Engineer: The target is a Paenibacillus protein containing a LexA repressor DNA-binding domain. What is the site like?

Analyst: It spans the N-terminal segment, the first helix and the loop after it, and a stretch near the C-terminus. Every structure and binding outcome here is computed, not measured.

Engineer: The target sequence is: MKPLSKRQYAALQAIIKLSEDHGYPPTVREIMKEIELTSSSTVQVLLDKLEAKGYIKREGKTPRALTVLIRA

The starting binder, a nanobody numbered sequentially along its chain, is: QVQLVETGGGLVQAGGSLRLSCAASGNLSNILQTGWYRQAPGKQRELVAAIIGKSFIVYADSVQGRFTISRDNAKNAVYLQMNSLTPEDTAVYFCNAMILIDVETGTIEDYWGQGTQVTVSS

The two are predicted to dock like this:
């Protein structure tokens, strides 16, 4: 299992929390707000890292096409 | 370390029900996900149901409305109630947990049970 940086883990925790709160996956903008980052490109890099490590999956073109964890 | 042990599998007629249990022991302080996967002969292991975080539940399309995942935190147990079973549900069912085991390094580990066979006869 590949380790996460503190910021990557914070992003993962935010995605989990937002999914719990909403009952559906968050958008990038909602994640930015939760972890207090104003740059969408910075958040996209975090999401790229999480996806490369298998902790999220982004499918399709809708704002809520994010799947968190699951993996196998 | 963490151990997961599945129980409740067996042989059941189509249309029947089974309840699977997964008992967890060890250091369970930072569970990110618990869930059930299954693997039929000659197929890849697939998700059945998962609890993400504390309360966000996801089901595979093929089991939606027939299966219910739940968790008892006091007993460190995860359950899968399987209703309206069909022969296509025949598989080995595995309990899984994703756990943050080292906060400083951000290390997440997957833990798997040994599996329990579910066989649905027509």
């Amino acid at each position: 299992m590949k380790p996460l940086s503190k910021r990557q883990y914070a992003a993962l925790q935010a995605i989990i929390k937002l999914s719990e709160d909403h009952g559906y996956p968050p958008t990038v903008r909602e994640i930015m707000k939760e972890i207090e980052l104003t740059s969408s490109s910075t958040v996209q890099v975090l999401l790229d890292k999480l996806e490369a490590k298998g902790y999220i999956k982004r499918e399709g073109k809708t704002p809520r096409a994010l799947t968190v964890l699951i993996r196998a | 370390q963490v151990q997961l042990v599945e129980t409740g599998g067996g042989l059941v007629q189509a249309g029947g029900s089974l309840r699977l249990s997964c008992a967890a022991s060890g250091n369970l302080s930072n569970i990110l996900q618990t869930g059930w996967y299954r693997q039929a002969p000659g197929k890849q292991r697939e998700l059945v149901a998962a609890i993400i975080g504390k309360s966000f539940i996801v089901y595979a399309d093929s089991v939606q409305g027939r299966f219910t995942i739940s968790r008892d935190n006091a007993k460190n147990a995860v359950y899968l109630q399987m209703n309206s079973l069909t022969p296509e549900d025949t598989a080995v069912y595995f309990c899984n947990a994703m756990i943050l085991i080292d906060v400083e390094t951000g290390t997440i580990e997957d833990y798997w049970g040994q599996g329990t066979q579910v066989t649905v006869s027509s």

The first trial puts histidine in place of Lys54 in the binder's CDR2 loop and phenylalanine in place of Thr105 in CDR3. The Lys54 backbone hydrogen-bonds to target Glu20, while Thr105 grazes target Pro3 and Leu4. Does this weaken or strengthen the grip?

Analyst: It is predicted to weaken it, so the starting design stays the current lead. No reliable bound structure emerges to show which mutation is responsible.

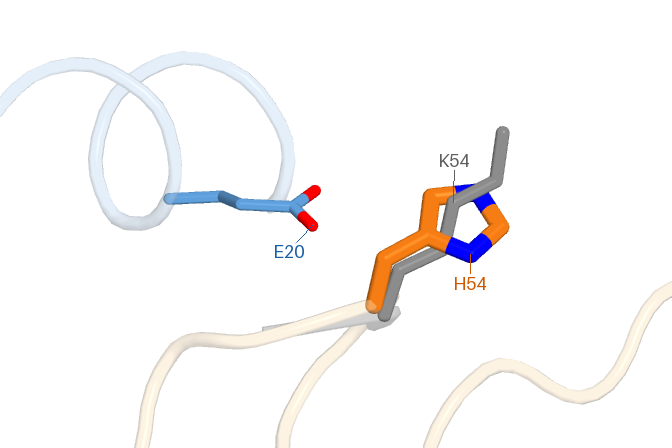
Histidine (orange) in place of binder Lys54 (gray), with target Glu20 (blue). Dashes in these pictures mark polar contacts in a single prediction; only those that persist from model to model count as bonds in the text.

Engineer: Next come leucine in place of Ile52 and tyrosine in place of Phe56 in CDR2, with glutamate in place of Ile108 and arginine in place of Glu109 in CDR3. Ile52 contacts target Ile16, Val68 and Ile70; Phe56 lies against target Ser19, Glu20, Gly23 and Tyr24; Ile108 meets target Leu4 and Tyr55; Glu109 has no steady partner. Is this variant worth pursuing?

Analyst: No, it is predicted to bind far worse. Its placement is uncertain, but a charge at the hydrophobic contact of Ile108 may contribute.

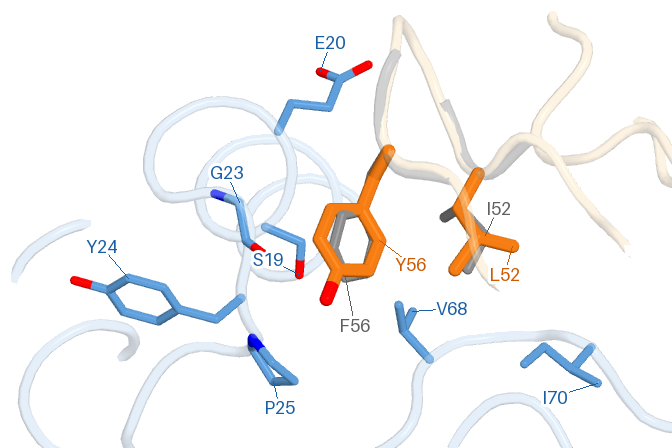
Tyrosine in place of Phe56 and leucine in place of Ile52, with target Glu20, Tyr24, Val68 and Ile70.

Engineer: In CDR2, Gly53 brushes target Ile16 and Glu20, and the Ser55 backbone hydrogen-bonds to that glutamate. With serine in place of Gly53 and threonine in place of Ser55, how well does it bind?

Analyst: Much less well, by prediction. Position 53 may lack room for a side chain, though no dependable model confirms that.

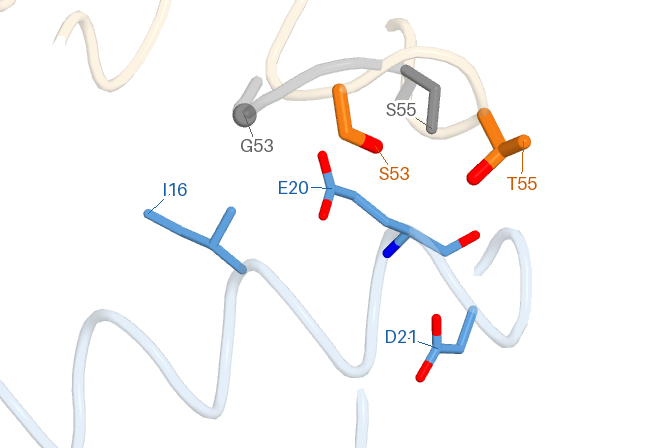
Threonine in place of Ser55 and serine in place of Gly53, with target Ile16, Glu20 and Asp21.

Engineer: Take glutamate in place of Ser55, bonded to target Glu20, and leucine in place of Ile108, against target Leu4 and Tyr55. Do they reduce affinity?

Analyst: Yes, predicted affinity falls sharply. Repulsion between the two glutamates is plausible, but the leucine's effect cannot be separated out.

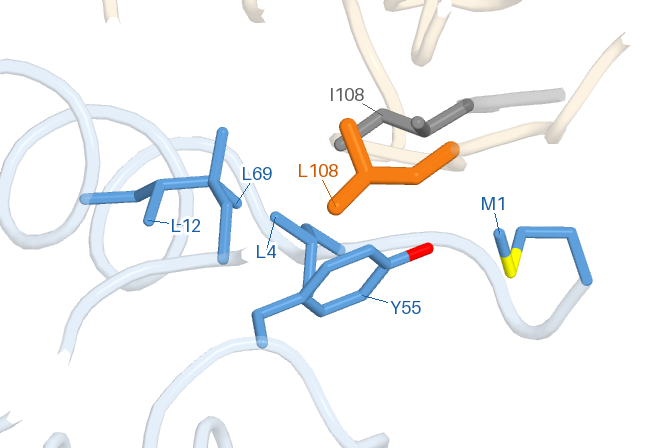
Leucine in place of Ile108, with target Leu4, Leu12 and Tyr55.

Engineer: Now valine in place of Leu32, a CDR1 residue skimming target Tyr9, Ile16 and Leu69. With it come glutamate in place of Ile52 and leucine in place of Gly53, both by target Ile16, and valine in place of Ile108, by target Leu4. Is that bad news for binding?

Analyst: Yes, very bad news in the predictions. One possible cause is the cost of stripping water from a carboxylate at the nonpolar patch Ile52 covers.

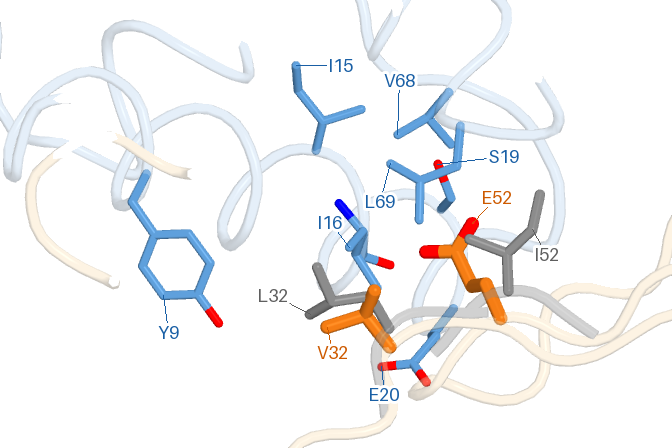
Glutamate in place of Ile52 and valine in place of Leu32, with target Tyr9, Ile16, Val68 and Leu69.

Engineer: What about leucine in place of Ile52, on target Ile16, Val68 and Ile70, with isoleucine in place of Thr105, near target Pro3 and Leu4? Is the grip weaker or stronger?

Analyst: Weaker, as computed. The patch may prefer isoleucine's branching, but the geometry is unresolved and either mutation could be responsible.

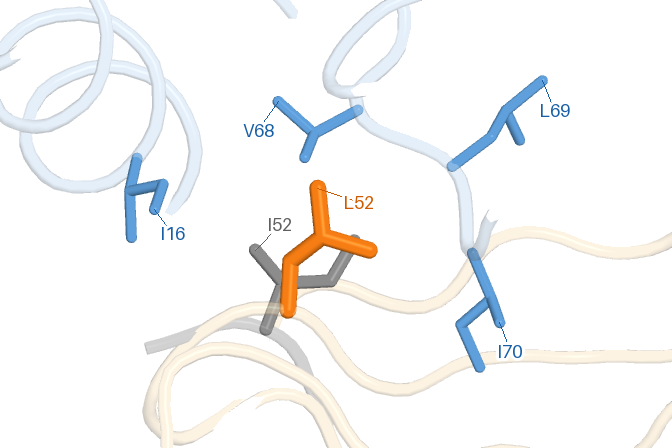
Leucine in place of Ile52, with target Ile16, Val68, Leu69 and Ile70.

Engineer: Gln33 in CDR1 rests on target Leu69 and Ile70, hydrogen-bonding to the latter's backbone, and Thr107 in CDR3 just reaches target Pro3. Is methionine in place of Gln33, with isoleucine in place of Thr107, worth pursuing?

Analyst: No, modelled binding is far worse. There are no trustworthy new contacts to explain why.

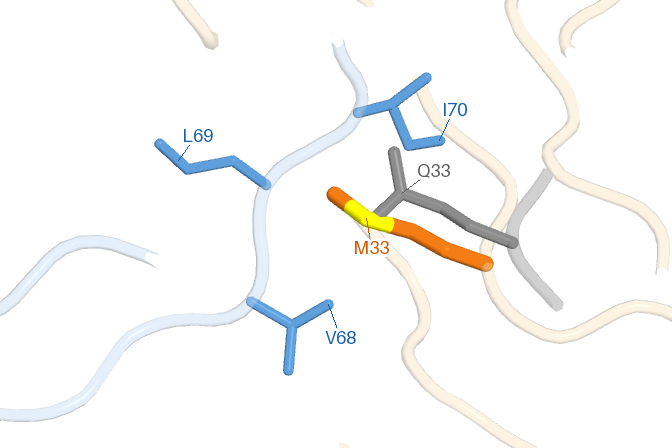
Methionine in place of Gln33, with target Val68, Leu69 and Ile70.

Engineer: Met98 in CDR3 sits against target Leu69, Ile70 and Arg71, and Leu32 lightly touches target Tyr9, Ile16 and Leu69. After glutamate in place of Met98 and serine in place of Leu32, how well does it bind?

Analyst: It is expected to bind much less well. Both mutations remove nonpolar surface near target Leu69, which may outweigh any attraction to target Arg71.

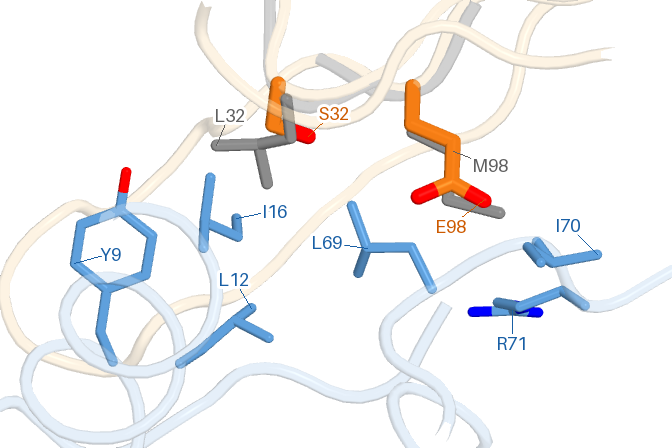
Glutamate in place of Met98 and serine in place of Leu32, with target Tyr9, Leu69, Ile70 and Arg71.

Engineer: Phe56 covers target Ser19, Glu20, Gly23 and Tyr24. Does glutamate in place of Phe56, alone, reduce affinity?

Analyst: Yes, computed affinity drops greatly. The likely reason is that a broad ring over the helix end is lost, and a negative charge arrives beside target Glu20.

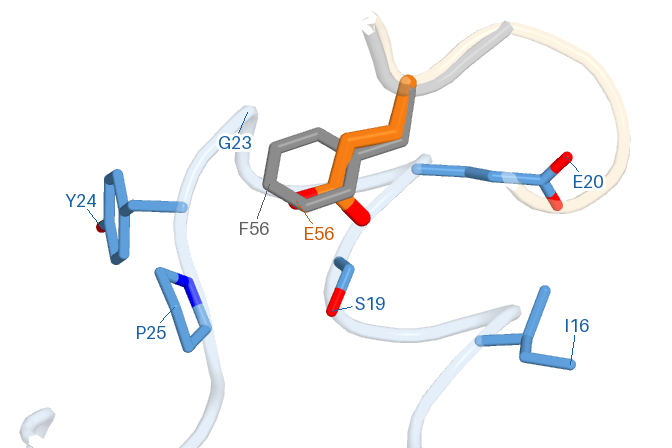
Glutamate in place of Phe56, with target Ser19, Glu20, Gly23 and Tyr24.

Engineer: Consider alanine in place of Gly53, close to target Ile16 and Glu20, and alanine in place of Asp110, which forms a salt bridge from CDR3 to target Arg71. Is that bad news?

Analyst: Yes, the predicted loss is large. Alanine cannot form that bridge, and even a methyl group may crowd position 53.

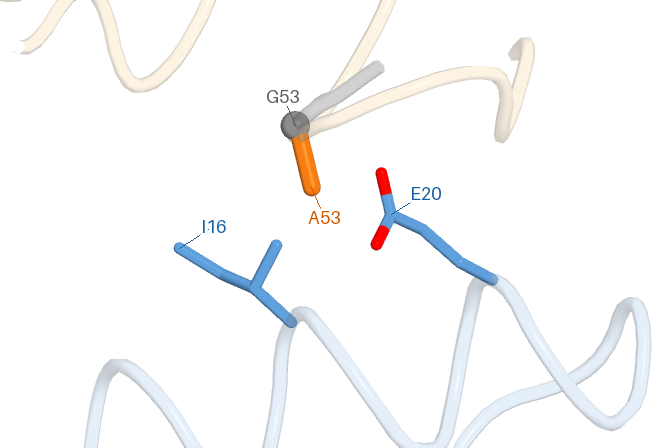
Alanine in place of Gly53, with target Ile16 and Glu20.

Engineer: The backbones of Lys54 and of CDR3's Gly106 hydrogen-bond to target Glu20 and Leu4, respectively. This trial has leucine in place of Lys54, isoleucine in place of Gly106, tyrosine in place of Met98, beside target Ile70, and valine in place of Ile108, beside target Tyr55. Does the grip weaken or strengthen?

Analyst: It weakens greatly in the prediction, leaving the starting design as the current lead. Tyrosine might be too bulky at 98, but four simultaneous mutations obscure the cause.

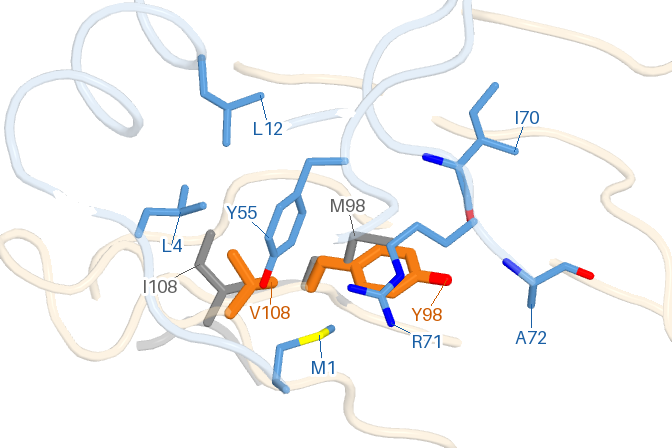
Tyrosine in place of Met98 and valine in place of Ile108, with target Leu4, Tyr55, Ile70 and Arg71.

Engineer: Next are tyrosine in place of Phe56, over the target's helix end; isoleucine in place of Met98, on target Leu69 through Arg71; glutamate in place of Val103, a CDR3 residue without steady contacts; and valine in place of Gly106, bonded to target Leu4. Is this worth pursuing?

Analyst: Yes, it is predicted to bind far better, and all four mutations enter the current lead. Tyr56 keeps the ring's contacts, Ile98 meets target Ile70 and Arg71, and Glu103 grazes target Lys6. Val106 nestles against target Leu4, Lys6 and Tyr9, and binder Ile108 also reaches that tyrosine. The binder's framework Tyr37 loses target Ile70 and Ala72, and Ile52 loses target Ile70. Added packing along the first helix may outweigh those losses, though no single mutation can be credited.

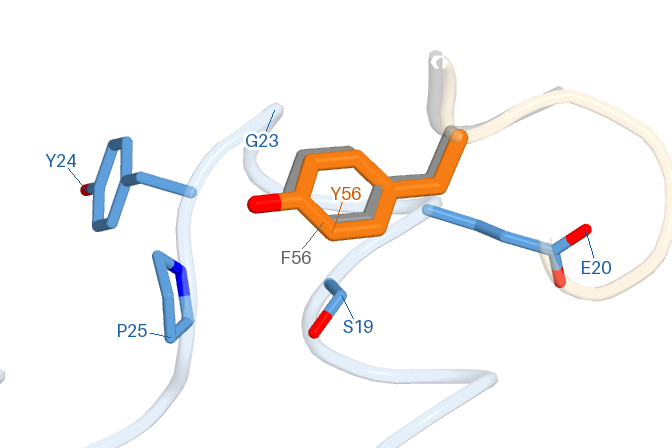
Tyrosine in place of Phe56, with target Ser19, Glu20, Gly23 and Tyr24.

Engineer: Ile52 now touches target Ile16 and Val68. Does arginine in place of Ile52 reduce affinity?

Analyst: Yes, predicted affinity falls steeply, with no settled binding arrangement. A long, charged side chain probably fits poorly on this hydrophobic patch.

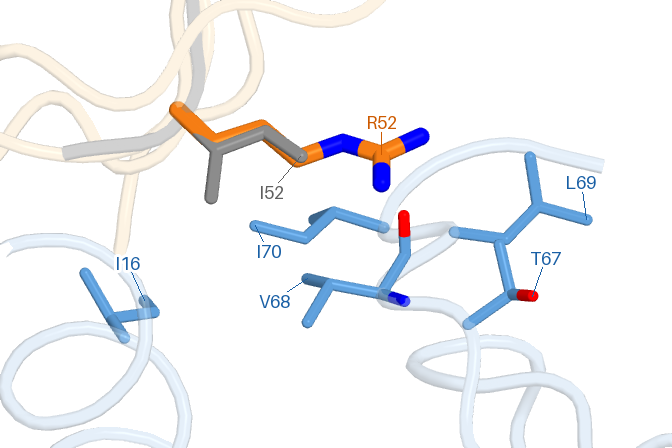
Arginine in place of Ile52, with target Ile16, Val68 and Ile70.

Engineer: Ser55 bonds through its backbone to target Glu20, while Asp110 touches target Met1 and pairs with target Arg71. Are threonine in place of Ser55 and glutamate in place of Asp110 bad news?

Analyst: No, they are very good news for predicted binding, and both join the current lead. Thr55 keeps the backbone bond and adds a side-chain hydrogen bond to target Glu20. Glu110 keeps both interactions and also lies against target Arg71, perhaps through its extra methylene. Binder Tyr37 regains target Ala72, and Ile52 regains target Ile70.

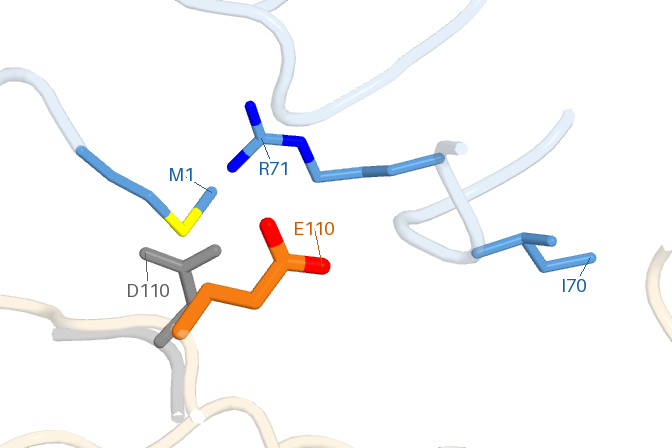
Glutamate in place of Asp110, with target Met1, Ile70 and Arg71.

Engineer: Does aspartate in place of Glu110, the partner of target Met1 and Arg71, weaken or strengthen the grip?

Analyst: It weakens the modelled grip, so Glu110 stays. Aspartate keeps only target Met1, and binder Tyr37, Ile52 and Ile98 lose contacts near the target's C-terminus. Aspartate makes the salt bridge in earlier designs, so the longer glutamate probably just reaches it more easily.

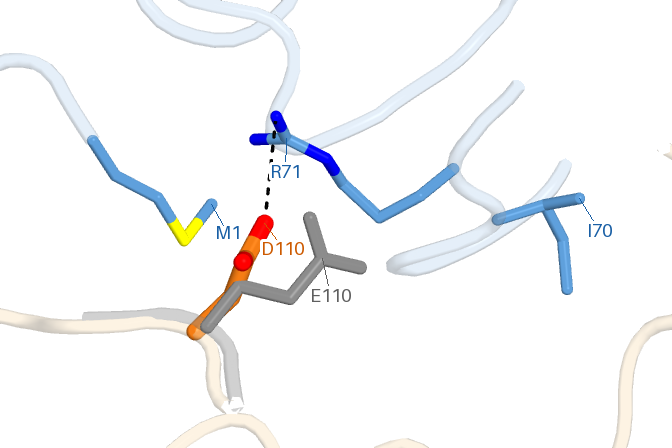
Aspartate in place of Glu110, with target Met1, Ile70 and Arg71.

Engineer: Gln33 still contacts target Leu69 and Ile70 and bonds to the latter's backbone. After serine in place of Gln33, how well does it bind?

Analyst: Better than before, by prediction, and Ser33 joins the current lead. It touches only target Leu69, but the binder's framework Arg45 gains a hydrogen bond to the backbone of target Arg71. Ile52 trades target Ile70 for Leu69, and target Lys6 gains a bond to binder Glu103's backbone while losing a salt bridge to binder Glu104. The smaller side chain may let the surfaces settle together differently.

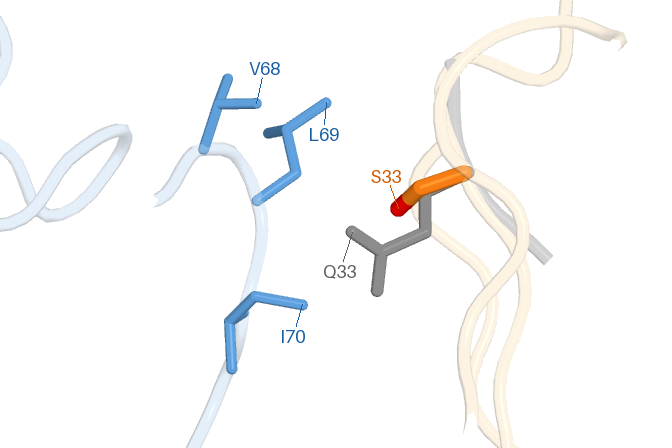
Serine in place of Gln33, with target Val68, Leu69 and Ile70.

Engineer: Asn30 in CDR1 brushes target Tyr9, and the Glu104 backbone in CDR3 bonds to target Lys6. Is phenylalanine in place of Asn30, with tyrosine in place of Glu104, worth pursuing?

Analyst: No, expected binding is far worse. With no clear structure, added bulk and lost negative charge near target Lys6 both remain possible causes.

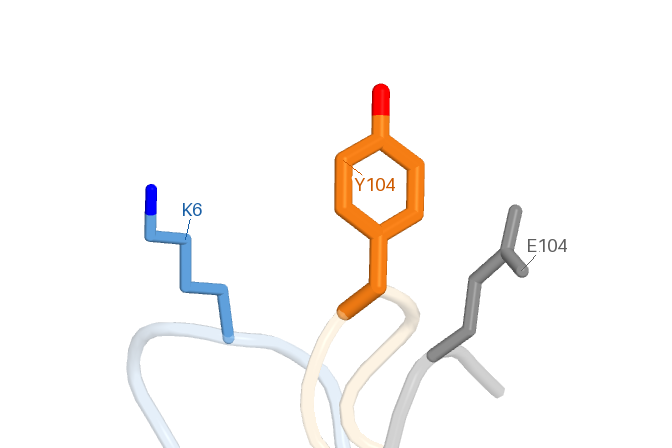
Tyrosine in place of Glu104, with target Lys6.

Engineer: With tyrosine in place of Ser33, on target Leu69, and arginine in place of Gly53, by target Ile16 and Glu20, how well does it bind?

Analyst: Far less well, the predictions say. Both put large side chains where small ones sit, so crowding is a reasonable inference.

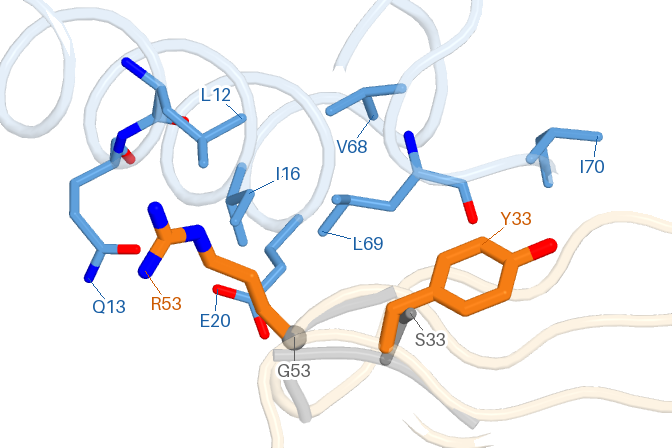
Arginine in place of Gly53 and tyrosine in place of Ser33, with target Ile16, Glu20 and Leu69.

Engineer: Tyr56 covers target Ser19, Glu20, Gly23 and Tyr24. Val106 contacts target Leu4, Lys6 and Tyr9, with a backbone bond to that leucine. Do lysine in place of Tyr56 and aspartate in place of Val106 reduce affinity?

Analyst: Yes, computed affinity is much lower, and the current lead stands. Each swaps a packing side chain for a charged one, which probably disrupts its patch.

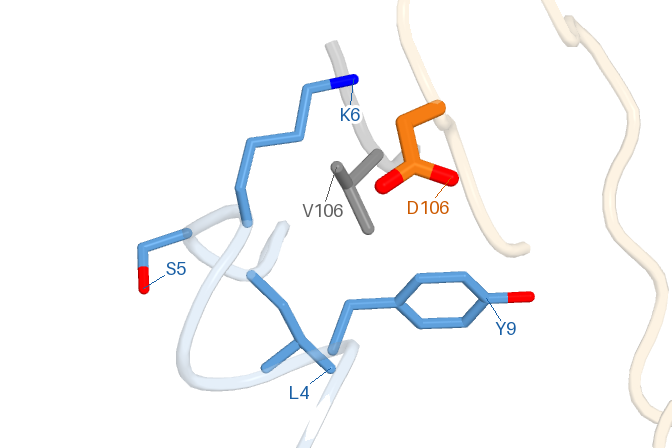
Aspartate in place of Val106, with target Leu4, Ser5, Lys6 and Tyr9.

Engineer: Which design is best overall?

Analyst: The one carrying Ser33, Thr55, Tyr56, Ile98, Glu103, Val106 and Glu110. It is predicted to bind far better than the start, with a confidently modelled interface.

Its sequence is: QVQLVETGGGLVQAGGSLRLSCAASGNLSNILSTGWYRQAPGKQRELVAAIIGKTYIVYADSVQGRFTISRDNAKNAVYLQMNSLTPEDTAVYFCNAIILIDEETVTIEEYWGQGTQVTVSS

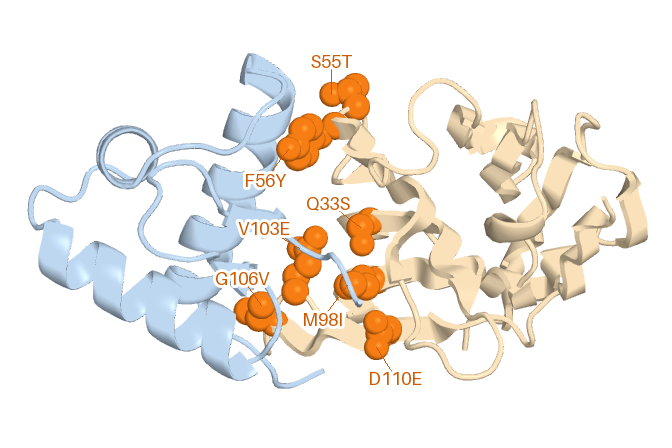
The final complex, with the target pale blue, the binder pale orange and side chains that differ from the start as orange spheres.

Engineer: What does this target want from a binder?

Analyst: In CDR2, the predictions favor isoleucine at 52 against target Ile16 and Val68, glycine at 53, hydrogen bonds from 54 and 55 to target Glu20, and an aromatic ring at 56. In CDR3, they favor aliphatic side chains at 100, 106 and 108 around target Leu4 and Tyr9, another at 98 by target Leu69, and glutamate at 110 for target Arg71. The backbones of 103 and 104 hold target Lys6. Serine is preferred to glutamine at 33, with framework Tyr37, Arg45, Leu47 and Trp112 meeting the target's tail.

They disfavor charge at the packing positions, most clearly 52 and 56, and a shorter acid at 110. Every variant replacing Gly53 or Ile108 also fares much worse, though always alongside other mutations, so those warnings are less certain.